The target, a phage protein from Eubacteriales, has the sequence: MEIMQVHQMITECWQLYKEYYSKELTDSEFEQVYQKASILAEKYENHSFATAMICAVVNELGEIGKRKRQREGGEDI

The starting nanobody has the sequence: DVQLQESGGGLVQAGGSLRLSCAASGSISSLFVVGWWRQAPGKEREFVARILLGSPPKLADSVKGRFTISIDSAENTLALQMNRLKPEDTAVYYCFAIGRSSYWGQGTQVTVSS

Folding the sequences together gives this model.
């Protein structure tokens, strides 16, 4: 990937993270995250660096949602 | 459109093993996430395991160390190896995949007797 393509890919990863970071991260929202991440990975033809970055964002959003629920003592928030 | 078909379910005694397979009509390796959910009678669906494209598998705490999820690219199948089965593992097991759309199989029954 050329340096400007890498910059664009990282920017898109940031935009995905930012869009979902403050949300409840419900099962429905994670389905949306998976679908948007799939479209983004396809855009970069599953280039190994792009998929690594995209999956890191998806995994971190999963951990954020898990920590929110655990912090509330098993409540669904 | 991707169609998913599970197989390998059945009756097994506690402590036994089963291997579930999920055949896909499209390339499994091109799907962003593939995995397994299960639903026991009278309960909500429960996450079992999934693989994100290019990432290590994630398994539910209740099955870690007993279940293994894998993709066989040559056969274009997703597998769930289930070892040291317990009666609590009794459920209908669903294959799922998410790419541009969400796809679910019809399920396969797993019954673990004591």
């Amino acid at each position: 990937m050329e340096i400007m393509q890498v910059h664009q890919m990282i920017t898109e990863c940031w935009q995905l993270y930012k869009e979902y970071y403050s949300k409840e991260l419900t099962d429905s929202e994670f389905e949306q995250v998976y679908q948007k991440a799939s479209i983004l990975a396809e855009k970069y033809e599953n280039h190994s660096f792009a998929t690594a970055m995209i999956c890191a964002v998806v995994n971190e959003l999963g951990e954020i949602g898990k920590r929110k629920r655990q912090r509330e003592g098993g409540e669904d928030i | 459109d991707v169609q998913l078909q599970e197989s390998g379910g059945g009756l097994v005694q506690a402590g036994g093993s089963l291997r579930l397979s999920c055949a896909a009509s499209g390339s499994i390796s091109s799907l962003f996430v593939v995995g397994w959910w299960r639903q026991a009678p009278g309960k909500e669906r429960e996450f079992v395991a999934r693989i994100l494209l290019g990432s290590p598998p994630k398994l539910a705490d209740s099955v870690k160390g007993r279940f293994t999820i894998s993709i066989d690219s040559a056969e274009n199948t997703l597998a769930l190896q289930m070892n040291r089965l317990k009666p609590e593992d009794t459920a209908v097991y669903y294959c799922f995949a998410i790419g541009r759309s969400s796809y679910w199989g019809q399920g396969t029954q797993v019954t673990v007797s004591s």

The site is mostly helical. Binder Phe32 in CDR1 rests on a largely nonpolar patch formed by target Tyr34, Ala37, Ser38, Ile54, Cys55 and Val58. CDR2 meets target Asn46, Thr51, Cys55 and Asn59, while CDR3 lies against target Glu31, Tyr34 and Gln35.

All structures and outcomes here are computed, not measured. Numbering is sequential along each chain and follows no antibody scheme.

## Round 1: Ser55→Gln

The Ser55→Gln substitution in CDR2 is predicted to enhance affinity over the starting design. Serine only grazes target Cys55, whereas glutamine packs against it, probably through its longer reach. Binder Arg50 also gains a hydrogen bond to target Tyr34. Gln55 is carried forward.

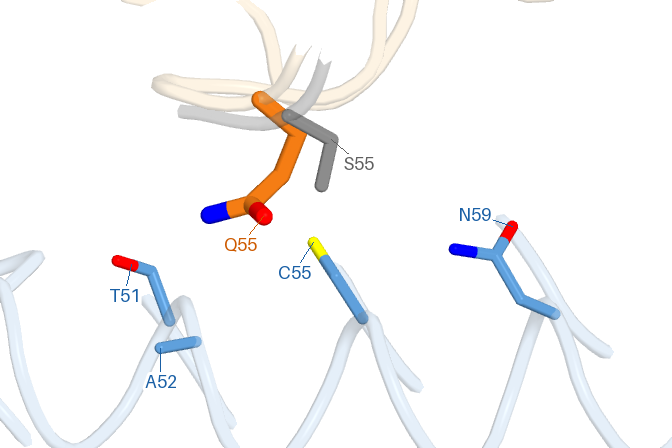
Ser55→Gln, with the old side chain in gray, the new in orange, and target Thr51, Ala52, Cys55 and Asn59 in blue. The close-ups each come from a single predicted structure, whose polar contacts are dashed; a bond that most other predictions lack is treated as absent in the text.

## Round 2: Arg50→Tyr

The CDR2 variant Arg50→Tyr is modelled to bind far worse than the best design so far. Arginine hydrogen-bonds to target Tyr34 and Asn59; tyrosine, in a different pose, merely brushes target Asn46 and Thr51. Its bulky ring may not fit this polar position. Arg50 stays.

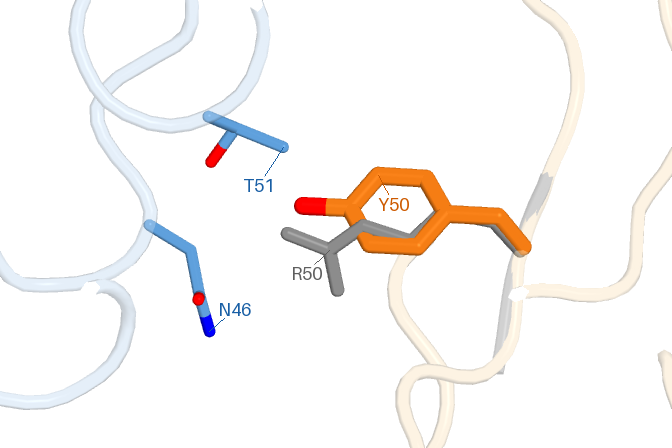
Arg50→Tyr near target Asn46 and Thr51, with the old binder laid onto the new pose.

## Round 3: Leu52→Phe, Ile98→Thr, Ser102→Ile

For Leu52→Phe in CDR2 with Ile98→Thr and Ser102→Ile in CDR3, predicted binding is down. Phe52 keeps leucine's contacts and adds target Val58. Thr98 loses target Glu31 but gains a backbone hydrogen bond with target Ser38. Ile102 replaces a hydrogen bond to target Gln35 with packing against it and Glu31. Covering these polar groups may be costly, but the effects cannot be separated. None is kept.

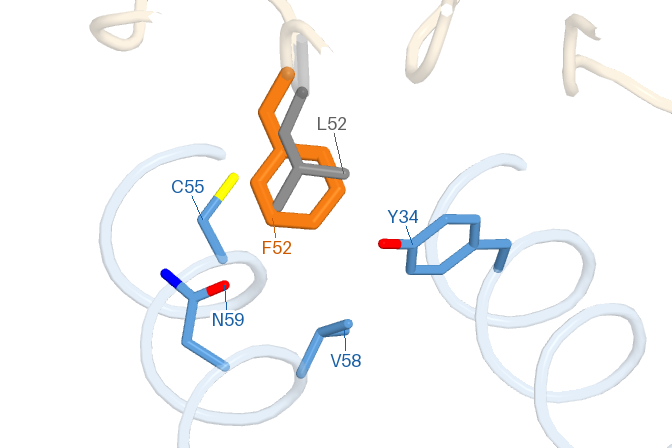
Leu52→Phe beside target Tyr34, Cys55, Val58 and Asn59.

## Round 4: Leu52→Gly

The Leu52→Gly substitution is predicted to reduce affinity sharply. Leucine sits against target Tyr34 and Cys55, and the glycine variant cannot be placed reliably. Removing the side chain probably sacrifices hydrophobic packing and loosens CDR2. Leu52 stays.

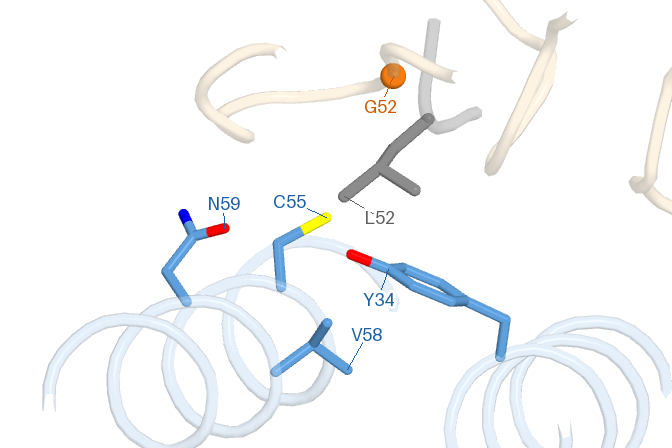
Leu52→Gly beside target Tyr34, Cys55, Val58 and Asn59.

## Round 5: Phe32→Trp

The Phe32→Trp variant is expected to bind much worse. Phenylalanine nestles among target Tyr34, Ala37, Ser38, Ala41, Ile54, Cys55 and Val58. With tryptophan no dependable pose emerges, suggesting that the larger indole overfills this space. Phe32 is retained.

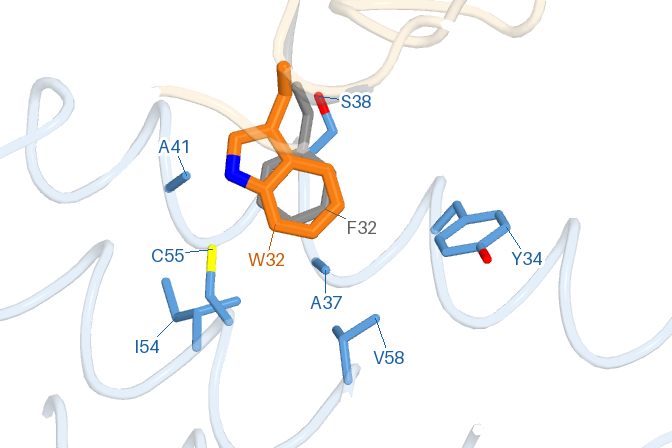
Phe32→Trp among target Tyr34, Ala37, Ser38, Ala41, Ile54, Cys55 and Val58.

## Round 6: Arg100→Ile

For Arg100→Ile in CDR3, computed binding falls steeply. Arginine forms a salt bridge with target Glu42, while the shorter, uncharged isoleucine only skims target Gln35, Ser38 and Glu42. The lost charge pair is the likely cause, and Arg100 stays.

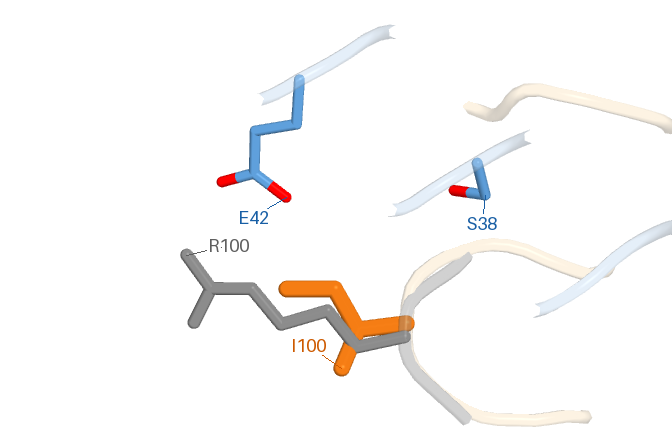
Arg100→Ile near target Ser38 and Glu42.

## Round 7: Leu31→Phe, Val33→Ala, Arg50→His

Together, Leu31→Phe and Val33→Ala in CDR1 and Arg50→His in CDR2 are predicted to enhance affinity. Binder position 31 makes no stable contact before or after, and Ala33 touches target Tyr34 as valine does. His50 preserves the hydrogen bonds to target Tyr34 and Asn59 and also packs against that tyrosine.

Elsewhere, binder Trp37, Arg45 and Lys58 gain contacts with target Phe30, Asp27 and Asn59, respectively, while binder Phe32 loses target Tyr34. Smaller side chains at 33 and 50 may let the surfaces settle closer, although this round isolates no single substitution. All three are carried forward.

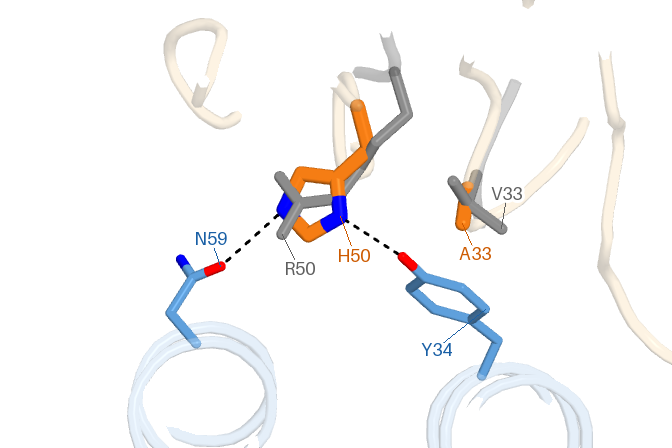
Arg50→His and Val33→Ala beside target Tyr34 and Asn59.

## Round 8: Ser102→Asp

The Ser102→Asp variant is modelled to bind far worse than the new best design. Serine hydrogen-bonds to target Glu31 and Gln35. Aspartate keeps the latter bond but brings a negative charge close to target Glu31, which probably repels it. Ser102 stays.

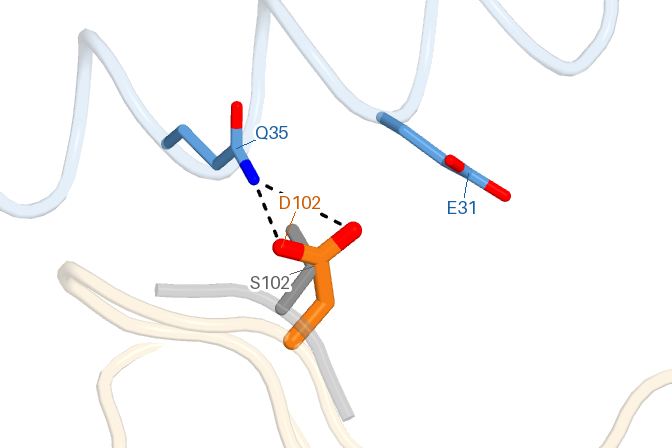
Ser102→Asp beside target Glu31 and Gln35.

## Round 9: Ala33→Lys

For Ala33→Lys, predicted binding is sharply down. Alanine lies against target Tyr34, whereas lysine meets target Cys55 in a different pose. The original arrangement apparently leaves no room for a long, charged side chain. Ala33 is retained.

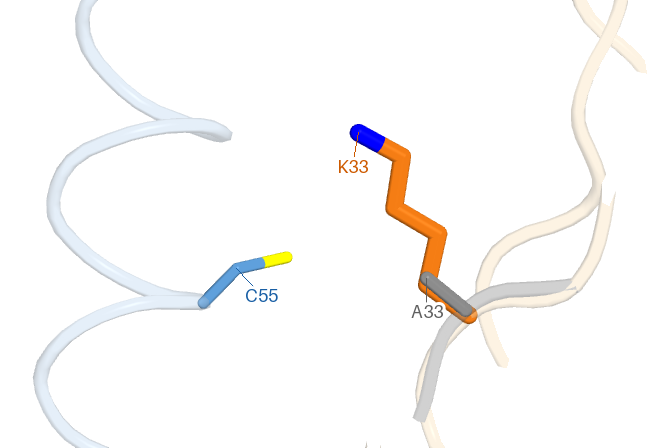
Ala33→Lys near target Cys55, with the old binder laid onto the new pose.

## Round 10: Leu52→Lys, Phe96→Leu, Arg100→Lys

The Leu52→Lys, Phe96→Leu and Arg100→Lys substitutions greatly reduce predicted affinity. Beforehand, Leu52 contacts target Tyr34, Cys55 and Val58, Phe96 in CDR3 contacts target Tyr34, and Arg100 pairs with target Glu42. The variant has no reliable pose. A charge on the nonpolar surface beneath position 52 is a plausible cause, though the other changes may contribute. None is kept.

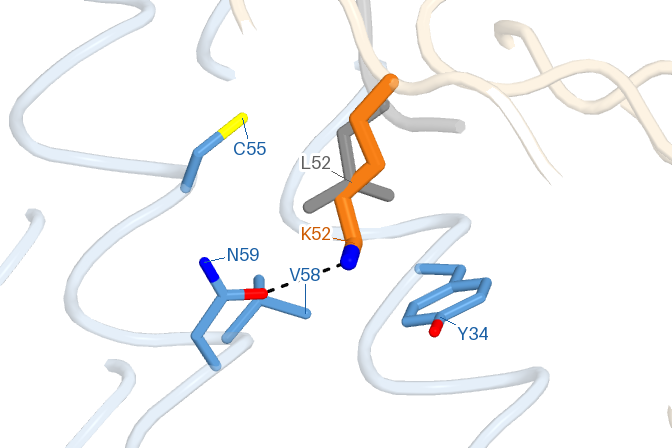
Leu52→Lys beside target Tyr34, Cys55, Val58 and Asn59.

## Round 11: Gly99→His

The CDR3 variant Gly99→His is expected to bind better. Its own contacts do not explain this: glycine grazes target Gln35 and Ser38, and histidine grazes target Ser38 and Glu42. The benefit may be indirect, as binder Arg100 gains a backbone hydrogen bond with target Ser38 and binder Trp104 a hydrogen bond to target Glu31.

Meanwhile, binder Ile98 loses target Glu31 and Gln35. A like-charge approach between binder Asp61 and target Glu63 disappears, and another appears between binder Glu44 and target Asp27. His99 is carried forward.

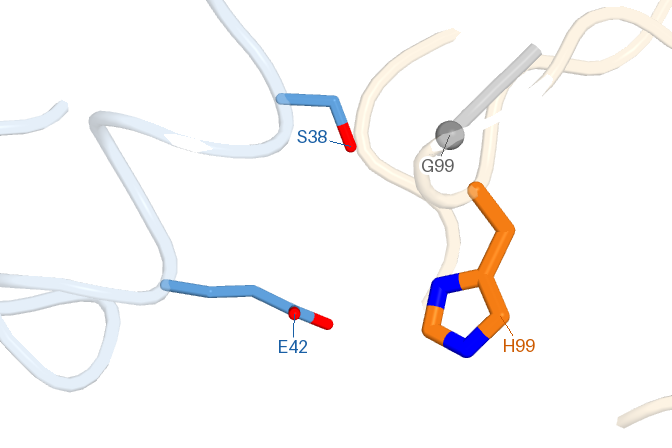
Gly99→His near target Ser38 and Glu42.

## Round 12: Lys58→Gly, His99→Tyr, Ser101→Asp

For Lys58→Gly in CDR2 with His99→Tyr and Ser101→Asp in CDR3, computed binding is far below the best design so far. Gly58 gives up packing against target Asn59 and a salt bridge with target Glu63. Tyr99 now rests on target Glu42, and position 101 still scarcely reaches target Gln35. Losing a positive charge and adding a negative one probably suits this acidic site poorly. All three are discarded.

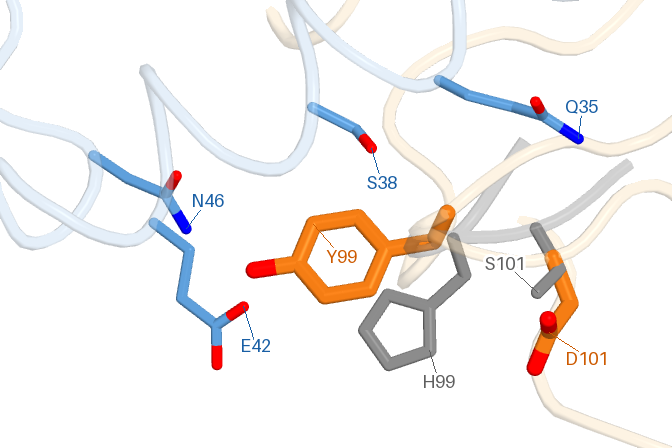
His99→Tyr and Ser101→Asp with target Gln35, Ser38, Glu42 and Asn46.

## Round 13: Ala33→Ile, Ile98→Trp, Ser102→Ile

The Ala33→Ile, Ile98→Trp and Ser102→Ile substitutions are predicted to reduce affinity severely. Ala33 and Ile98 both adjoin target Tyr34, so larger replacements may crowd it, and isoleucine cannot reproduce serine's side-chain hydrogen bonding near target Glu31 and Gln35. With no trustworthy pose, these explanations remain tentative. None is kept.

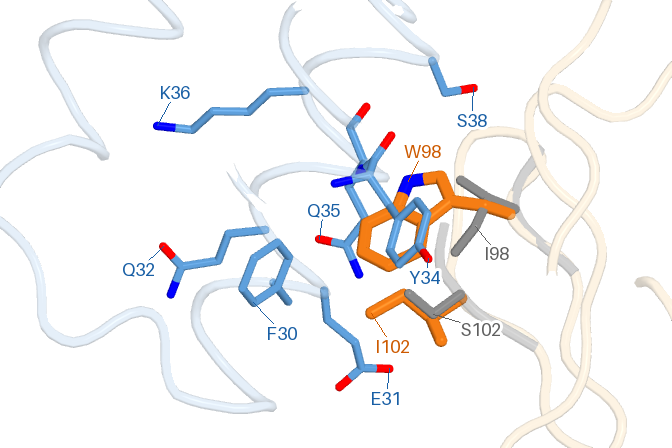
Ile98→Trp and Ser102→Ile near target Glu31, Tyr34, Gln35 and Ser38, with the variant laid onto the earlier design's pose.

## Round 14: His50→Arg

The His50→Arg variant is modelled to bind far worse. Histidine engages target Tyr34 and Asn59, but arginine only brushes target Thr51. The pose shifts, and binder Ala33 and Leu52 also lose target Tyr34. Arginine makes the hydrogen bonds in earlier designs, so the preference for compact histidine may depend on the surrounding substitutions. His50 stays.

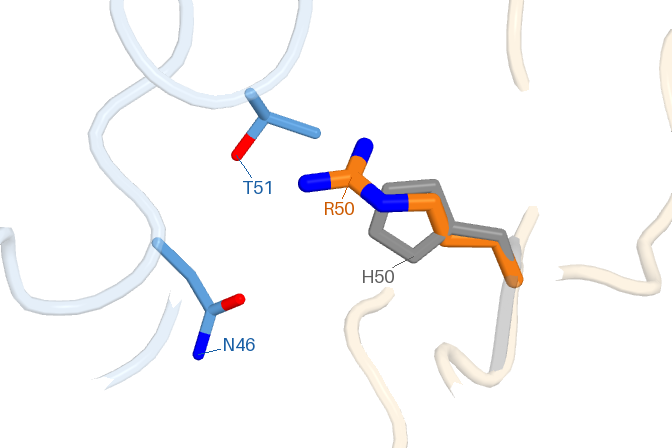
His50→Arg near target Asn46 and Thr51, with the old binder laid onto the new pose.

## Round 15: Lys58→Tyr

For Lys58→Tyr, predicted binding is down. Tyrosine still contacts target Asn59 but replaces the salt bridge to target Glu63 with packing and a hydrogen bond. These apparently do not compensate for the lost charge. Lys58 stays.

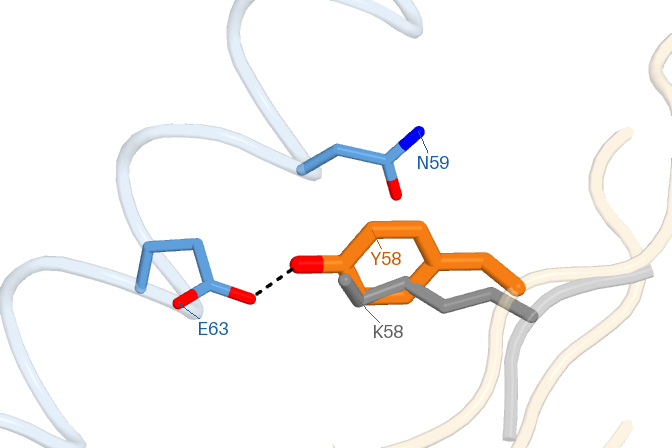
Lys58→Tyr beside target Asn59 and Glu63.

## Round 16: Ile98→His

The Ile98→His substitution reduces computed affinity. Histidine retains contact with target Tyr34 and adds hydrogen bonds to target Gln35 and Ser38. However, the backbone hydrogen bond of binder Arg100 moves from target Ser38 to Gln35, binder Phe32 trades target Ile54 for Tyr34, and binder Asp61 again nears target Glu63. These changes may outweigh the new bonds. Ile98 is retained.

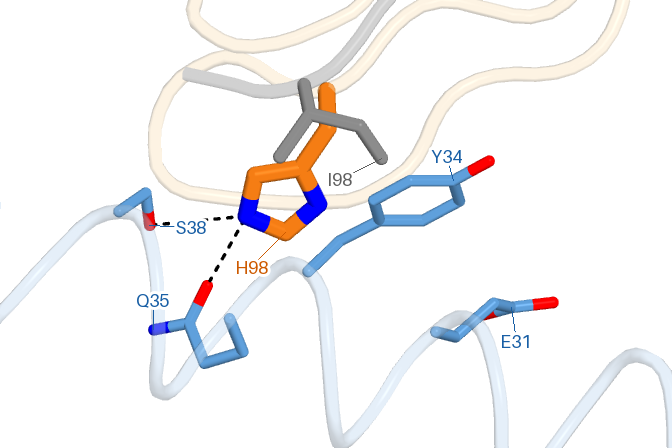
Ile98→His among target Glu31, Tyr34, Gln35 and Ser38.

## Round 17: Lys58→Glu

The Lys58→Glu variant is expected to bind worse. Glutamate maintains packing against target Asn59 but cannot form the salt bridge with target Glu63, again suggesting that positive charge matters here. Lys58 stays.

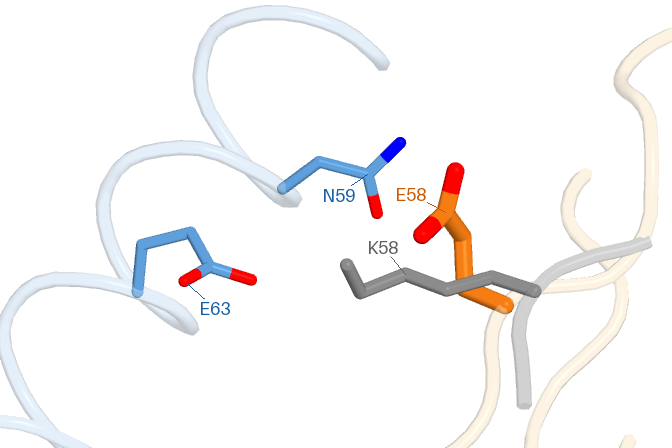
Lys58→Glu beside target Asn59 and Glu63.

## The final design

The best design overall comes from round 11 and is predicted to bind far better than the start, with a confidently modelled interface. It carries Leu31→Phe, Val33→Ala, Arg50→His, Ser55→Gln and Gly99→His.

Its sequence is: DVQLQESGGGLVQAGGSLRLSCAASGSISSFFAVGWWRQAPGKEREFVAHILLGQPPKLADSVKGRFTISIDSAENTLALQMNRLKPEDTAVYYCFAIHRSSYWGQGTQVTVSS

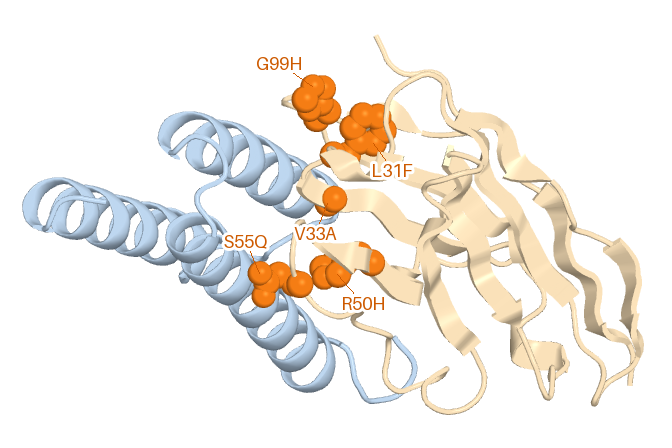
The final complex, with the target pale blue, the binder pale orange and side chains that differ from the start as orange spheres.

## What the target wants from a binder

The predictions favor a closely fitted core around target Tyr34, Cys55 and Val58. The binder supplies phenylalanine at 32, a small residue at 33, and hydrophobic side chains at 52, 96 and 98. His50 combines packing with hydrogen bonds to target Tyr34 and Asn59, and Gln55 is long enough to reach target Cys55.

Around this core, they favor partners for the target's acidic residues: Lys58 for target Glu63, Arg100 for target Glu42, and the neutral hydrogen-bond donors Ser102 and Trp104 for target Glu31. Histidine is preferred to glycine at binder position 99, perhaps through its effect on CDR3.

They disfavor designs that enlarge binder residues 32 or 33, replace His50 with arginine, strip or charge the side chain at 52, make 98 polar, remove the positive charge at 58 or 100, or place an acid at 102.